Mutating a nanobody against a Neptuniibacter c-type cytochrome

The surface this nanobody covered had two parts: a largely polar helical stretch, and loops carrying alanines, prolines, a lysine and a phenylalanine. The target was a c-type cytochrome, or possibly one domain of it, from an unclassified Neptuniibacter. Every structure and outcome here was computed, with no assay behind it.

Target sequence: MKLKMKLPLLVLPLLLGEAVYADSQATYQQKCMACHDNGVAGAPKMTDRGAWTARLAERGIEGLYTSALKGRKAMPPKGACFDCSDEQIKRVVDFMVKGN

Starting nanobody: QVQLVESGGGLVQAGGSLRLSCAASGRTSSIENMGWFRQAPGKEREFVAAINLSDGSTYYADSVKGRFTISRDNAKNTVYLQMNSLKPEDTAVYYCAAMVRLPLGYGGGYSLLYWGQGTQVTVSS

Modelled complex:
Amino acid sequence: MKLKMKLPLLVLPLLLGEAVYADSQATYQQKCMACHDNGVAGAPKMTDRGAWTARLAERGIEGLYTSALKGRKAMPPKGACFDCSDEQIKRVVDFMVKGN
Amino acid sequence: QVQLVESGGGLVQAGGSLRLSCAASGRTSSIENMGWFRQAPGKEREFVAAINLSDGSTYYADSVKGRFTISRDNAKNTVYLQMNSLKPEDTAVYYCAAMVRLPLGYGGGYSLLYWGQGTQVTVSS
Repeated sequence: MKLKMKLPLLVLPLLLGEAVYADSQATYQQKCMACHDNGVAGAPKMTDRGAWTARLAERGIEGLYTSALKGRKAMPPKGACFDCSDEQIKRVVDFMVKGN
Repeated sequence: QVQLVESGGGLVQAGGSLRLSCAASGRTSSIENMGWFRQAPGKEREFVAAINLSDGSTYYADSVKGRFTISRDNAKNTVYLQMNSLKPEDTAVYYCAAMVRLPLGYGGGYSLLYWGQGTQVTVSS
């Protein structure tokens, strides 16, 4: 099958946004889900909106980035995504805080 | 499934050394990372050290850097935690953990975490 989808120029910004979102979801599933889906060792669950709101109020988004990058308590540095860049980690934190 | 068995815990005086072992069995080819956590009585479990099994990179909590070393023997599916210069604050149950990546879902899979039963380390002053 030789079907190549040619995307018009007007659709390109949507594909970039979808690719960034999908990358964060994939990183969450591959690296973070082991602890954050079931609340392992006190990890705030993805579904626990109050836990994330409380942490934002306490430490702000920059505090959450620092906790994720350097590790905190039971959370390893970068949540054990050791090959993730700092920017990828921050995007996953944003993804988790928004609760998609 | 993955099974993890820790060994090497015990009683040691402050300043001493212990070496913990964690042997993995079962579907070990799916393990991406292995590591150690610890839990003192009445406290939350905390991260100690981890090793990436593909490239050998190691990671440590600040409280143990320079004193603890994690290493691996891939032929035996075993990781070790060499604990030197032990302090009473290191007293805890030490748990081995394995992060497994399964080939399902978006982005090439998802992760699961397996735990061992734990081994007691007691550091007396």

Numbering runs sequentially along each chain and follows no antibody scheme. At the start, the binder's CDR3 lay along the helix around target Q29, Q30 and K31, its framework met target K73 through P77, and CDR1 and CDR2 reached target F82. Each variant was built on the incumbent, the best design up to that point, and every mutation was in the binder.

The first variant was G109Q, at a CDR3 glycine that only brushed target Q29 and Q30. Predicted affinity turned out about the same. The glutamine made no firmer contact, and a new salt bridge elsewhere, from binder E44 to target K73, brought no evident gain.

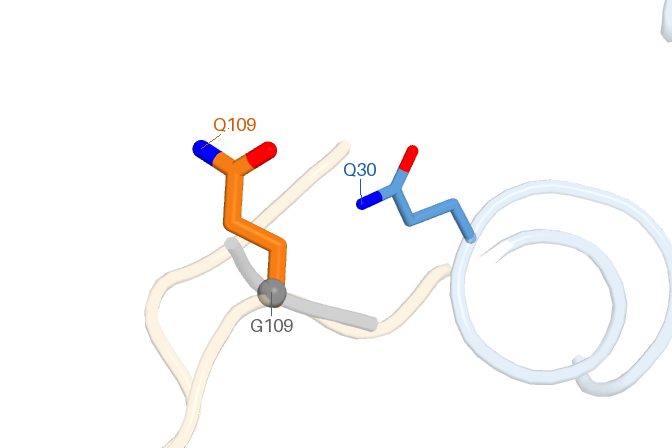
G109Q beside target Q30, with the old side chain in gray, the new one in orange and the target in blue. Here and below, any dashes link polar atoms that lie close in one sampled model; the text follows the consensus of the predictions, so the two can differ.

R101I replaced a CDR3 arginine that hydrogen-bonded to and packed against target Q30, while sitting near the like charge of target K31. The modelled outcome was no real change. Isoleucine hardly reached Q30, so the lost contacts may have been offset by relief from charge repulsion.

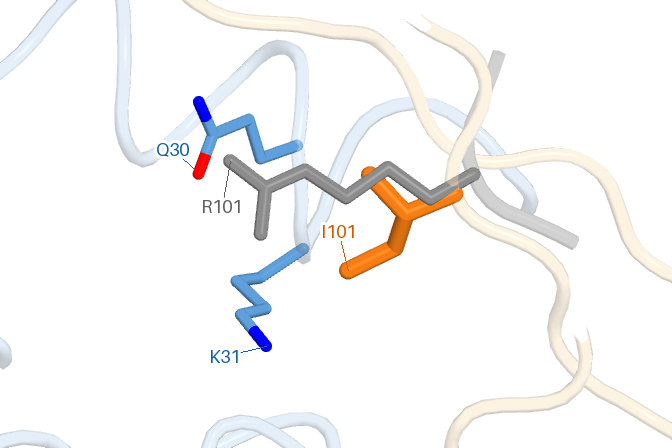
R101I with target Q30 and K31.

Y106S removed a CDR3 ring that grazed target Q29. Relative to the incumbent, it was predicted to bind about the same. Serine had no consistent contact with the target, suggesting that the ring had contributed little.

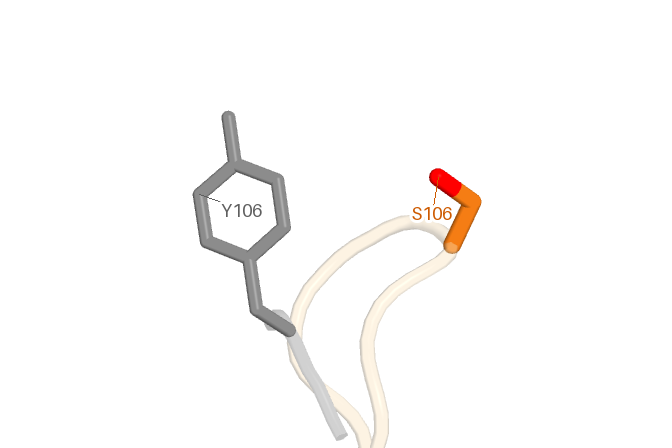
Y106S, with the old binder laid onto the new pose and no target residue close enough to draw.

G109Y and L112K came together in CDR3, where the glycine skimmed target Q29 and Q30 and the leucine skimmed target A34. This mutant looked like an improvement in predicted binding and became the incumbent. Y109 packed against Q30, while K112 stayed marginal. Binder R101 stopped packing on Q30, and binder S111 lost hydrogen bonds to the backbone of Q29 and A34. A ring lying against the glutamine is a plausible source of the gain, but the two mutations were not separated.

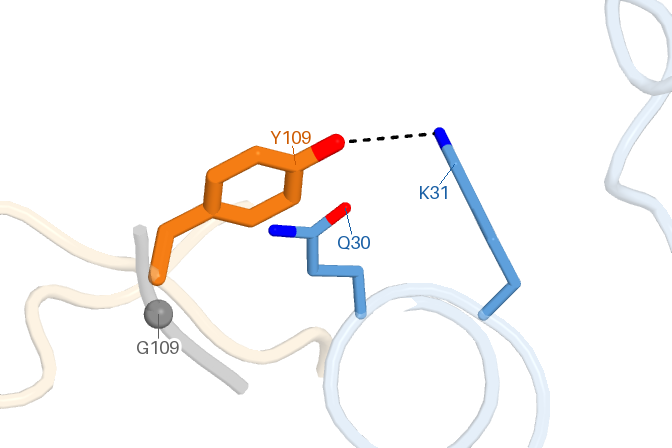
G109Y with target Q30 and K31.

N52F put an aromatic ring in CDR2, where asparagine had lightly touched target F82. With it in place, the binder was expected to bind far more loosely. No reliable pose emerged, so there were no contacts to read. Possibly a rigid, bulky ring could not fit beside F82.

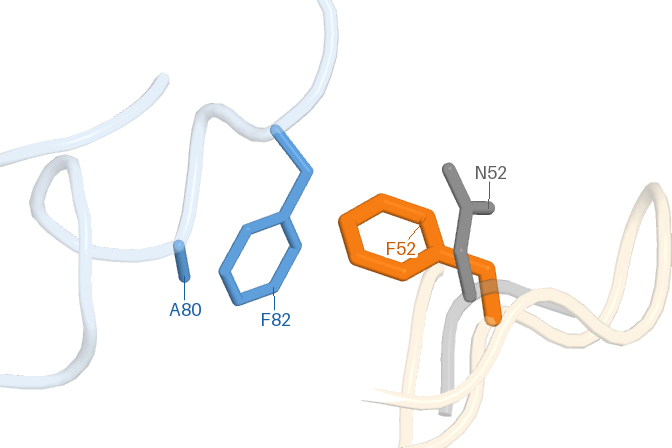
N52F with target A80 and F82.

N33H changed a CDR1 asparagine that packed against target F82. Computed affinity came out far lower, and the complex could not be modelled with confidence. My guess is that the larger imidazole crowded a spot suited to a small amide.

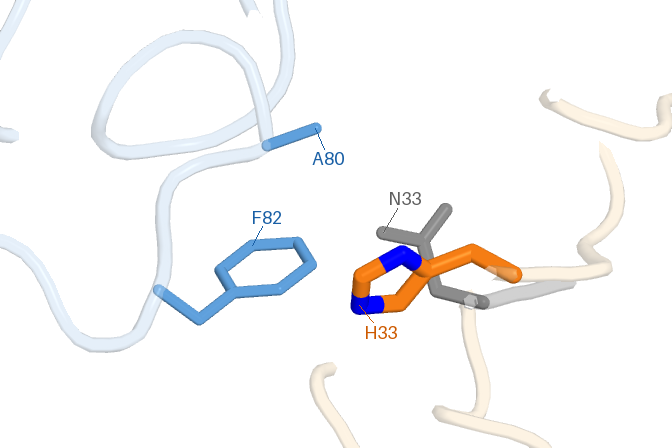
N33H with target A80 and F82.

Next came S111T in CDR3. The serine shared a main-chain hydrogen bond with target Q29 and also bonded to the backbone of target Q30. The result for predicted binding was essentially no change. Threonine lost the first bond, kept the second and packed on Q30, while binder M99 picked up target K31. A small hydroxyl side chain apparently served in either form.

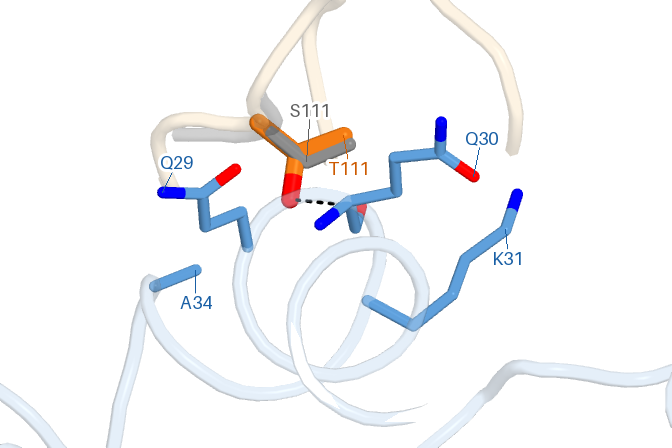
S111T with target Q29, Q30, K31 and A34.

N52K was another replacement for the CDR2 asparagine at the edge of target F82. Compared with the incumbent, it was predicted to bind better, and it was carried forward. Lysine formed a salt bridge with target D83, although binder S111 lost its main-chain bond to target Q29. A flexible chain ending in a positive charge could presumably reach the aspartate without crowding F82 as phenylalanine may have done.

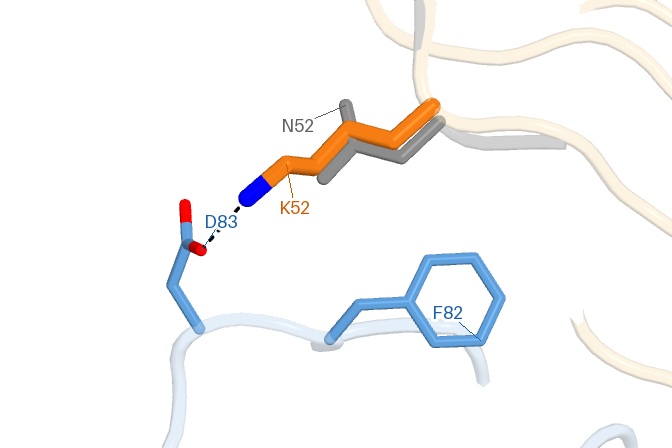
N52K with target F82 and D83.

Y110N and L113V were paired in CDR3, where the tyrosine rested on target M33 and the leucine barely met target A34 and C35. In the model, this looked like a wash. Asparagine still packed on M33 and valine remained peripheral, while binder M99 lost its packing on A34. The M33 contact did not seem to need a ring.

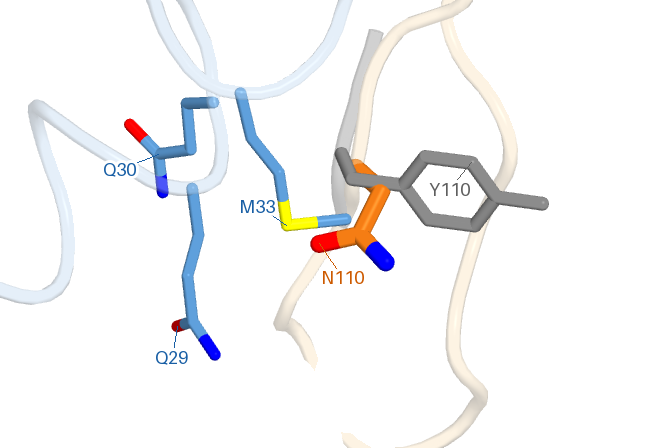
Y110N with target Q29, Q30 and M33.

L113I altered that same leucine on the fringe of target A34 and C35. The binder was expected to hold the target much as before. Isoleucine only grazed A34, and binder M99 traded A34 for target A80. Reshaping so peripheral a side chain probably mattered little.

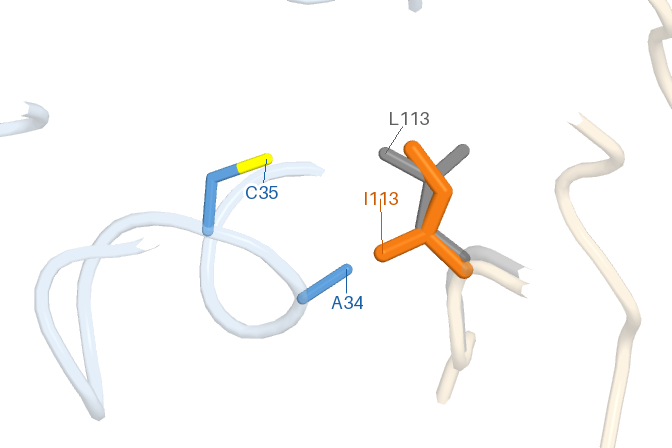
L113I with target A34 and C35.

K52S with Y109Q replaced both the lysine bridging to target D83 and the tyrosine that by then hydrogen-bonded to target Q30 as well as packing on it. Predicted affinity turned out lower. S52 just brushed target F82, and Q109 just brushed Q29 and Q30. Binder S111 exchanged its bond to the Q30 backbone for bonds to target Q29 and A34, and binder M99 again moved from A34 to A80. Losing the salt bridge, the ring or both could account for the decline.

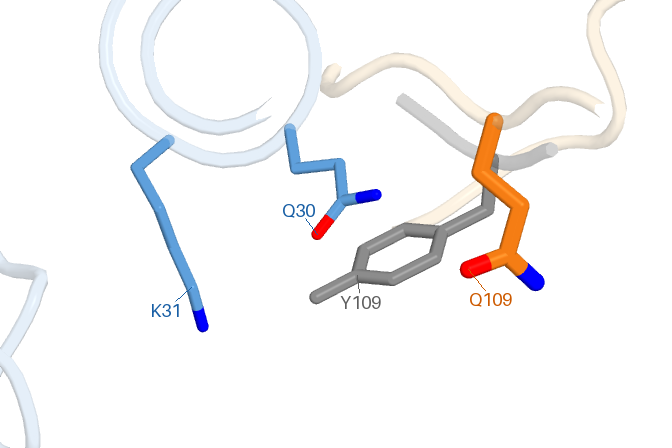
Y109Q with target Q30 and K31.

K112T took the charge off a CDR3 position that scarcely touched target A34. The computed outcome was no appreciable change. Threonine was equally marginal, and binder M99 made the same switch to target A80. The positive charge at 112 therefore seemed dispensable.

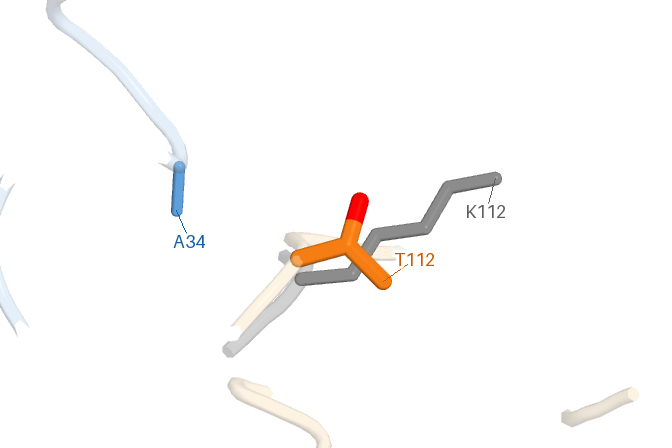
K112T with target A34.

K112R kept the charge at that light contact with target A34. Against the incumbent, it was predicted to bind about equally well. Arginine found no new partner, which fits a position that did little at the interface.

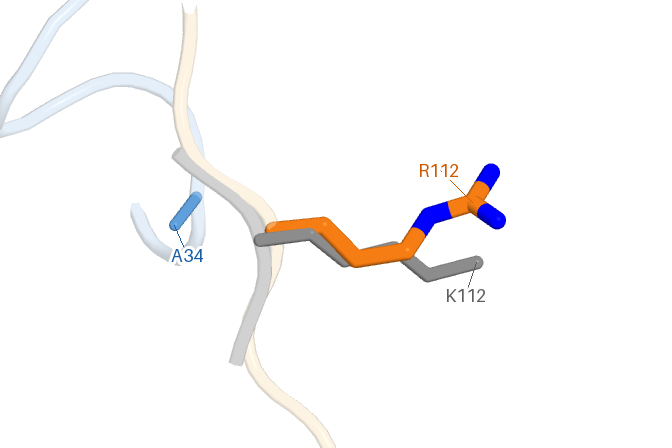
K112R with target A34.

K52S was then combined with Y109G, again replacing the partners of target D83 and Q30. This looked like a step backward in modelled binding. Both new residues made only glancing contacts. Binder S111 regained hydrogen bonds to the backbone of target Q29, and binder M99 shifted from target A34 to A80, evidently without making up the loss. As before, the cost could not be divided between the mutations.

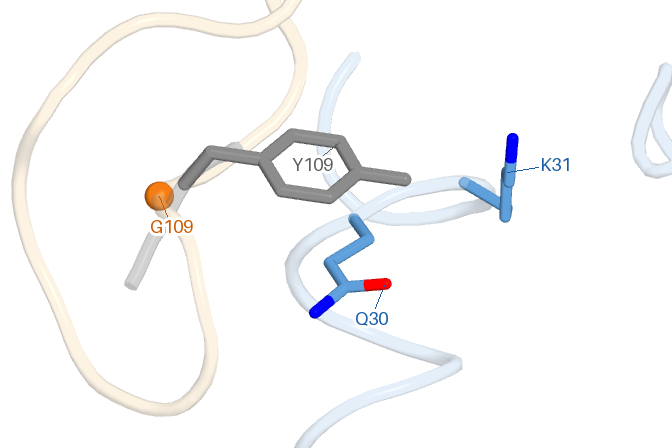
Y109G with target Q30 and K31.

S111H put a ring in place of the CDR3 serine that bonded to the backbone of target Q30. The resulting binder was predicted to bind far more loosely. Yet histidine kept that bond, added a main-chain one to Q30 and packed on target K31, while binder M99 lost target A34. These contacts do not explain so large a drop. Since serine and threonine both fitted, bulk so close to the helix may have been the trouble.

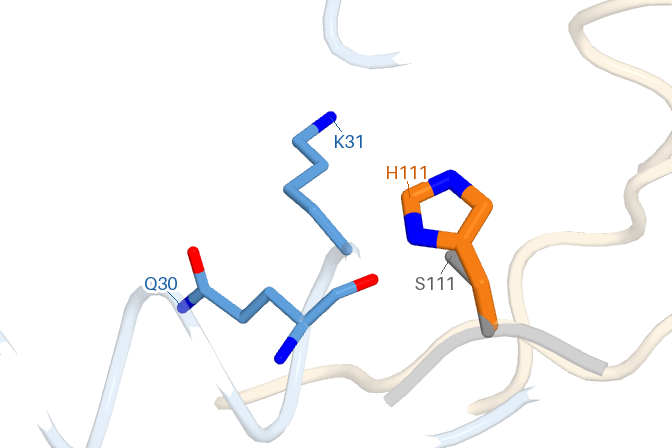
S111H with target Q30 and K31.

L104Q made a CDR3 leucine polar where it grazed target Q29. Expected affinity was about unchanged. Glutamine touched Q29 just as lightly, suggesting that polarity mattered little this far out.

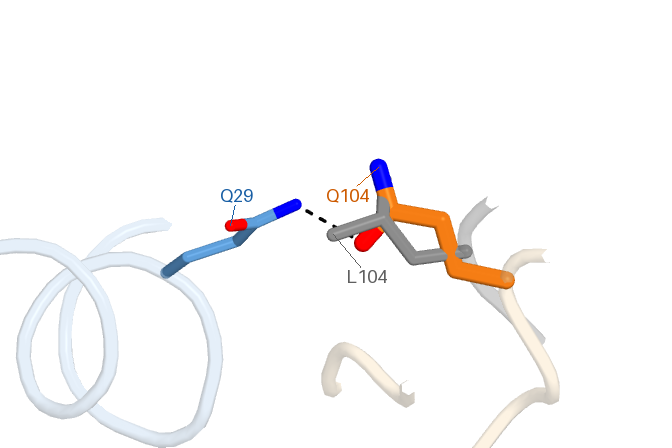
L104Q with target Q29.

Y110L changed the CDR3 tyrosine lying against target M33. For predicted binding, it made no real difference. Leucine packed on both M33 and target Q29. With tyrosine, asparagine and leucine all reaching the methionine, this position appeared tolerant.

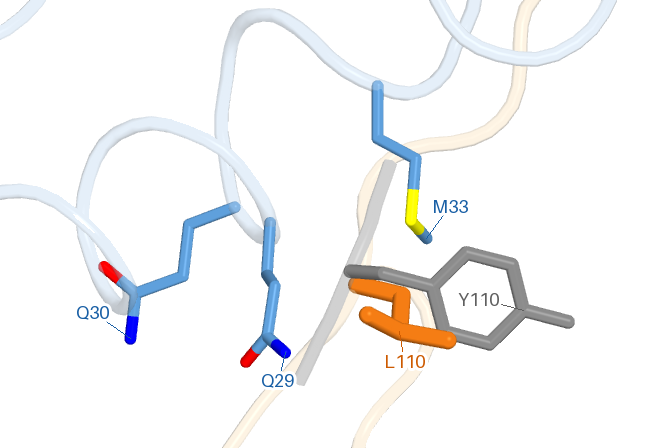
Y110L with target Q29, Q30 and M33.

Y59I replaced a CDR2 tyrosine that packed on target F82. Relative to the incumbent, it was predicted to bind better, and it was kept. Isoleucine contacted target A80 as well as F82, and binder S57 took over from binder A50 in packing on F82. Farther away, binder Y110 packed on target Q29, S111 recovered its main-chain bond to Q29, and M99 lost target A34. A compact, branched hydrophobe may have let this nonpolar loop settle more closely against the binder.

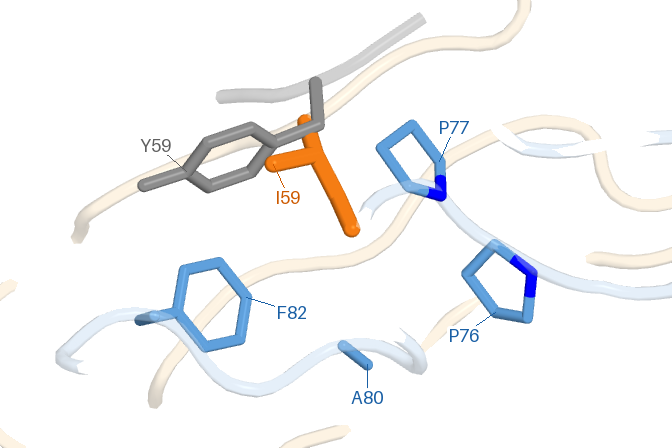
Y59I with target P76, P77, A80 and F82.

That variant was the best overall, carrying N52K, Y59I, G109Y and L112K. Its interface was modelled with confidence, and its predicted binding was far better than that of the starting design.

Final nanobody: QVQLVESGGGLVQAGGSLRLSCAASGRTSSIENMGWFRQAPGKEREFVAAIKLSDGSTIYADSVKGRFTISRDNAKNTVYLQMNSLKPEDTAVYYCAAMVRLPLGYGGYYSKLYWGQGTQVTVSS

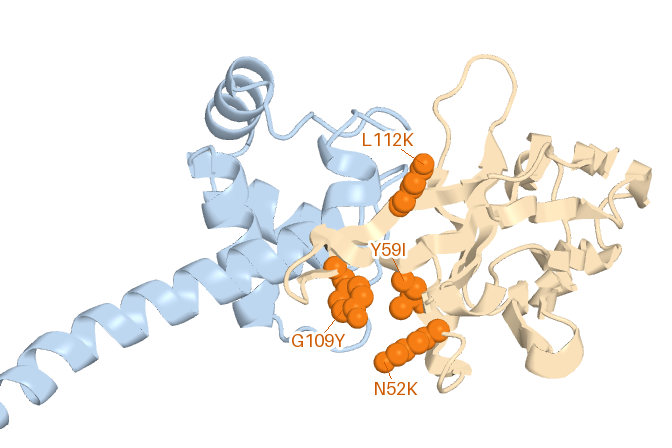
The whole final complex, with the target in pale blue, the binder in pale orange and the side chains that differ from the start as orange spheres.

Around target F82, the predictions favored a compact hydrophobe at binder 59, the original asparagine at 33 and lysine at 52. That lysine bridged to target D83 when introduced but packed on F82 in the final model, so the salt bridge may not have been its whole value. Along the helix, they favored a small hydroxyl residue at binder 111, bonding to the backbone of target Q30. The best designs also had tyrosine at 109 against Q30, though its effect was never isolated.

The rest of the final interface was never mutated, so its importance remained untested. Binder E32 and E44 paired with target K31 and K73, respectively. Binder F37, F47 and W115 supplied aromatic packing against target A74, P76, P77 and V40, and binder E46 packed on K73.

Binder positions 101, 104, 106, 110, 112 and 113 tolerated the substitutions tried and offered no clear gain of their own. The predictions argued against replacing K52 and Y109 together, and most strongly against putting a ring where a small polar residue had sat close to the target: histidine at 33 or 111, or phenylalanine at 52.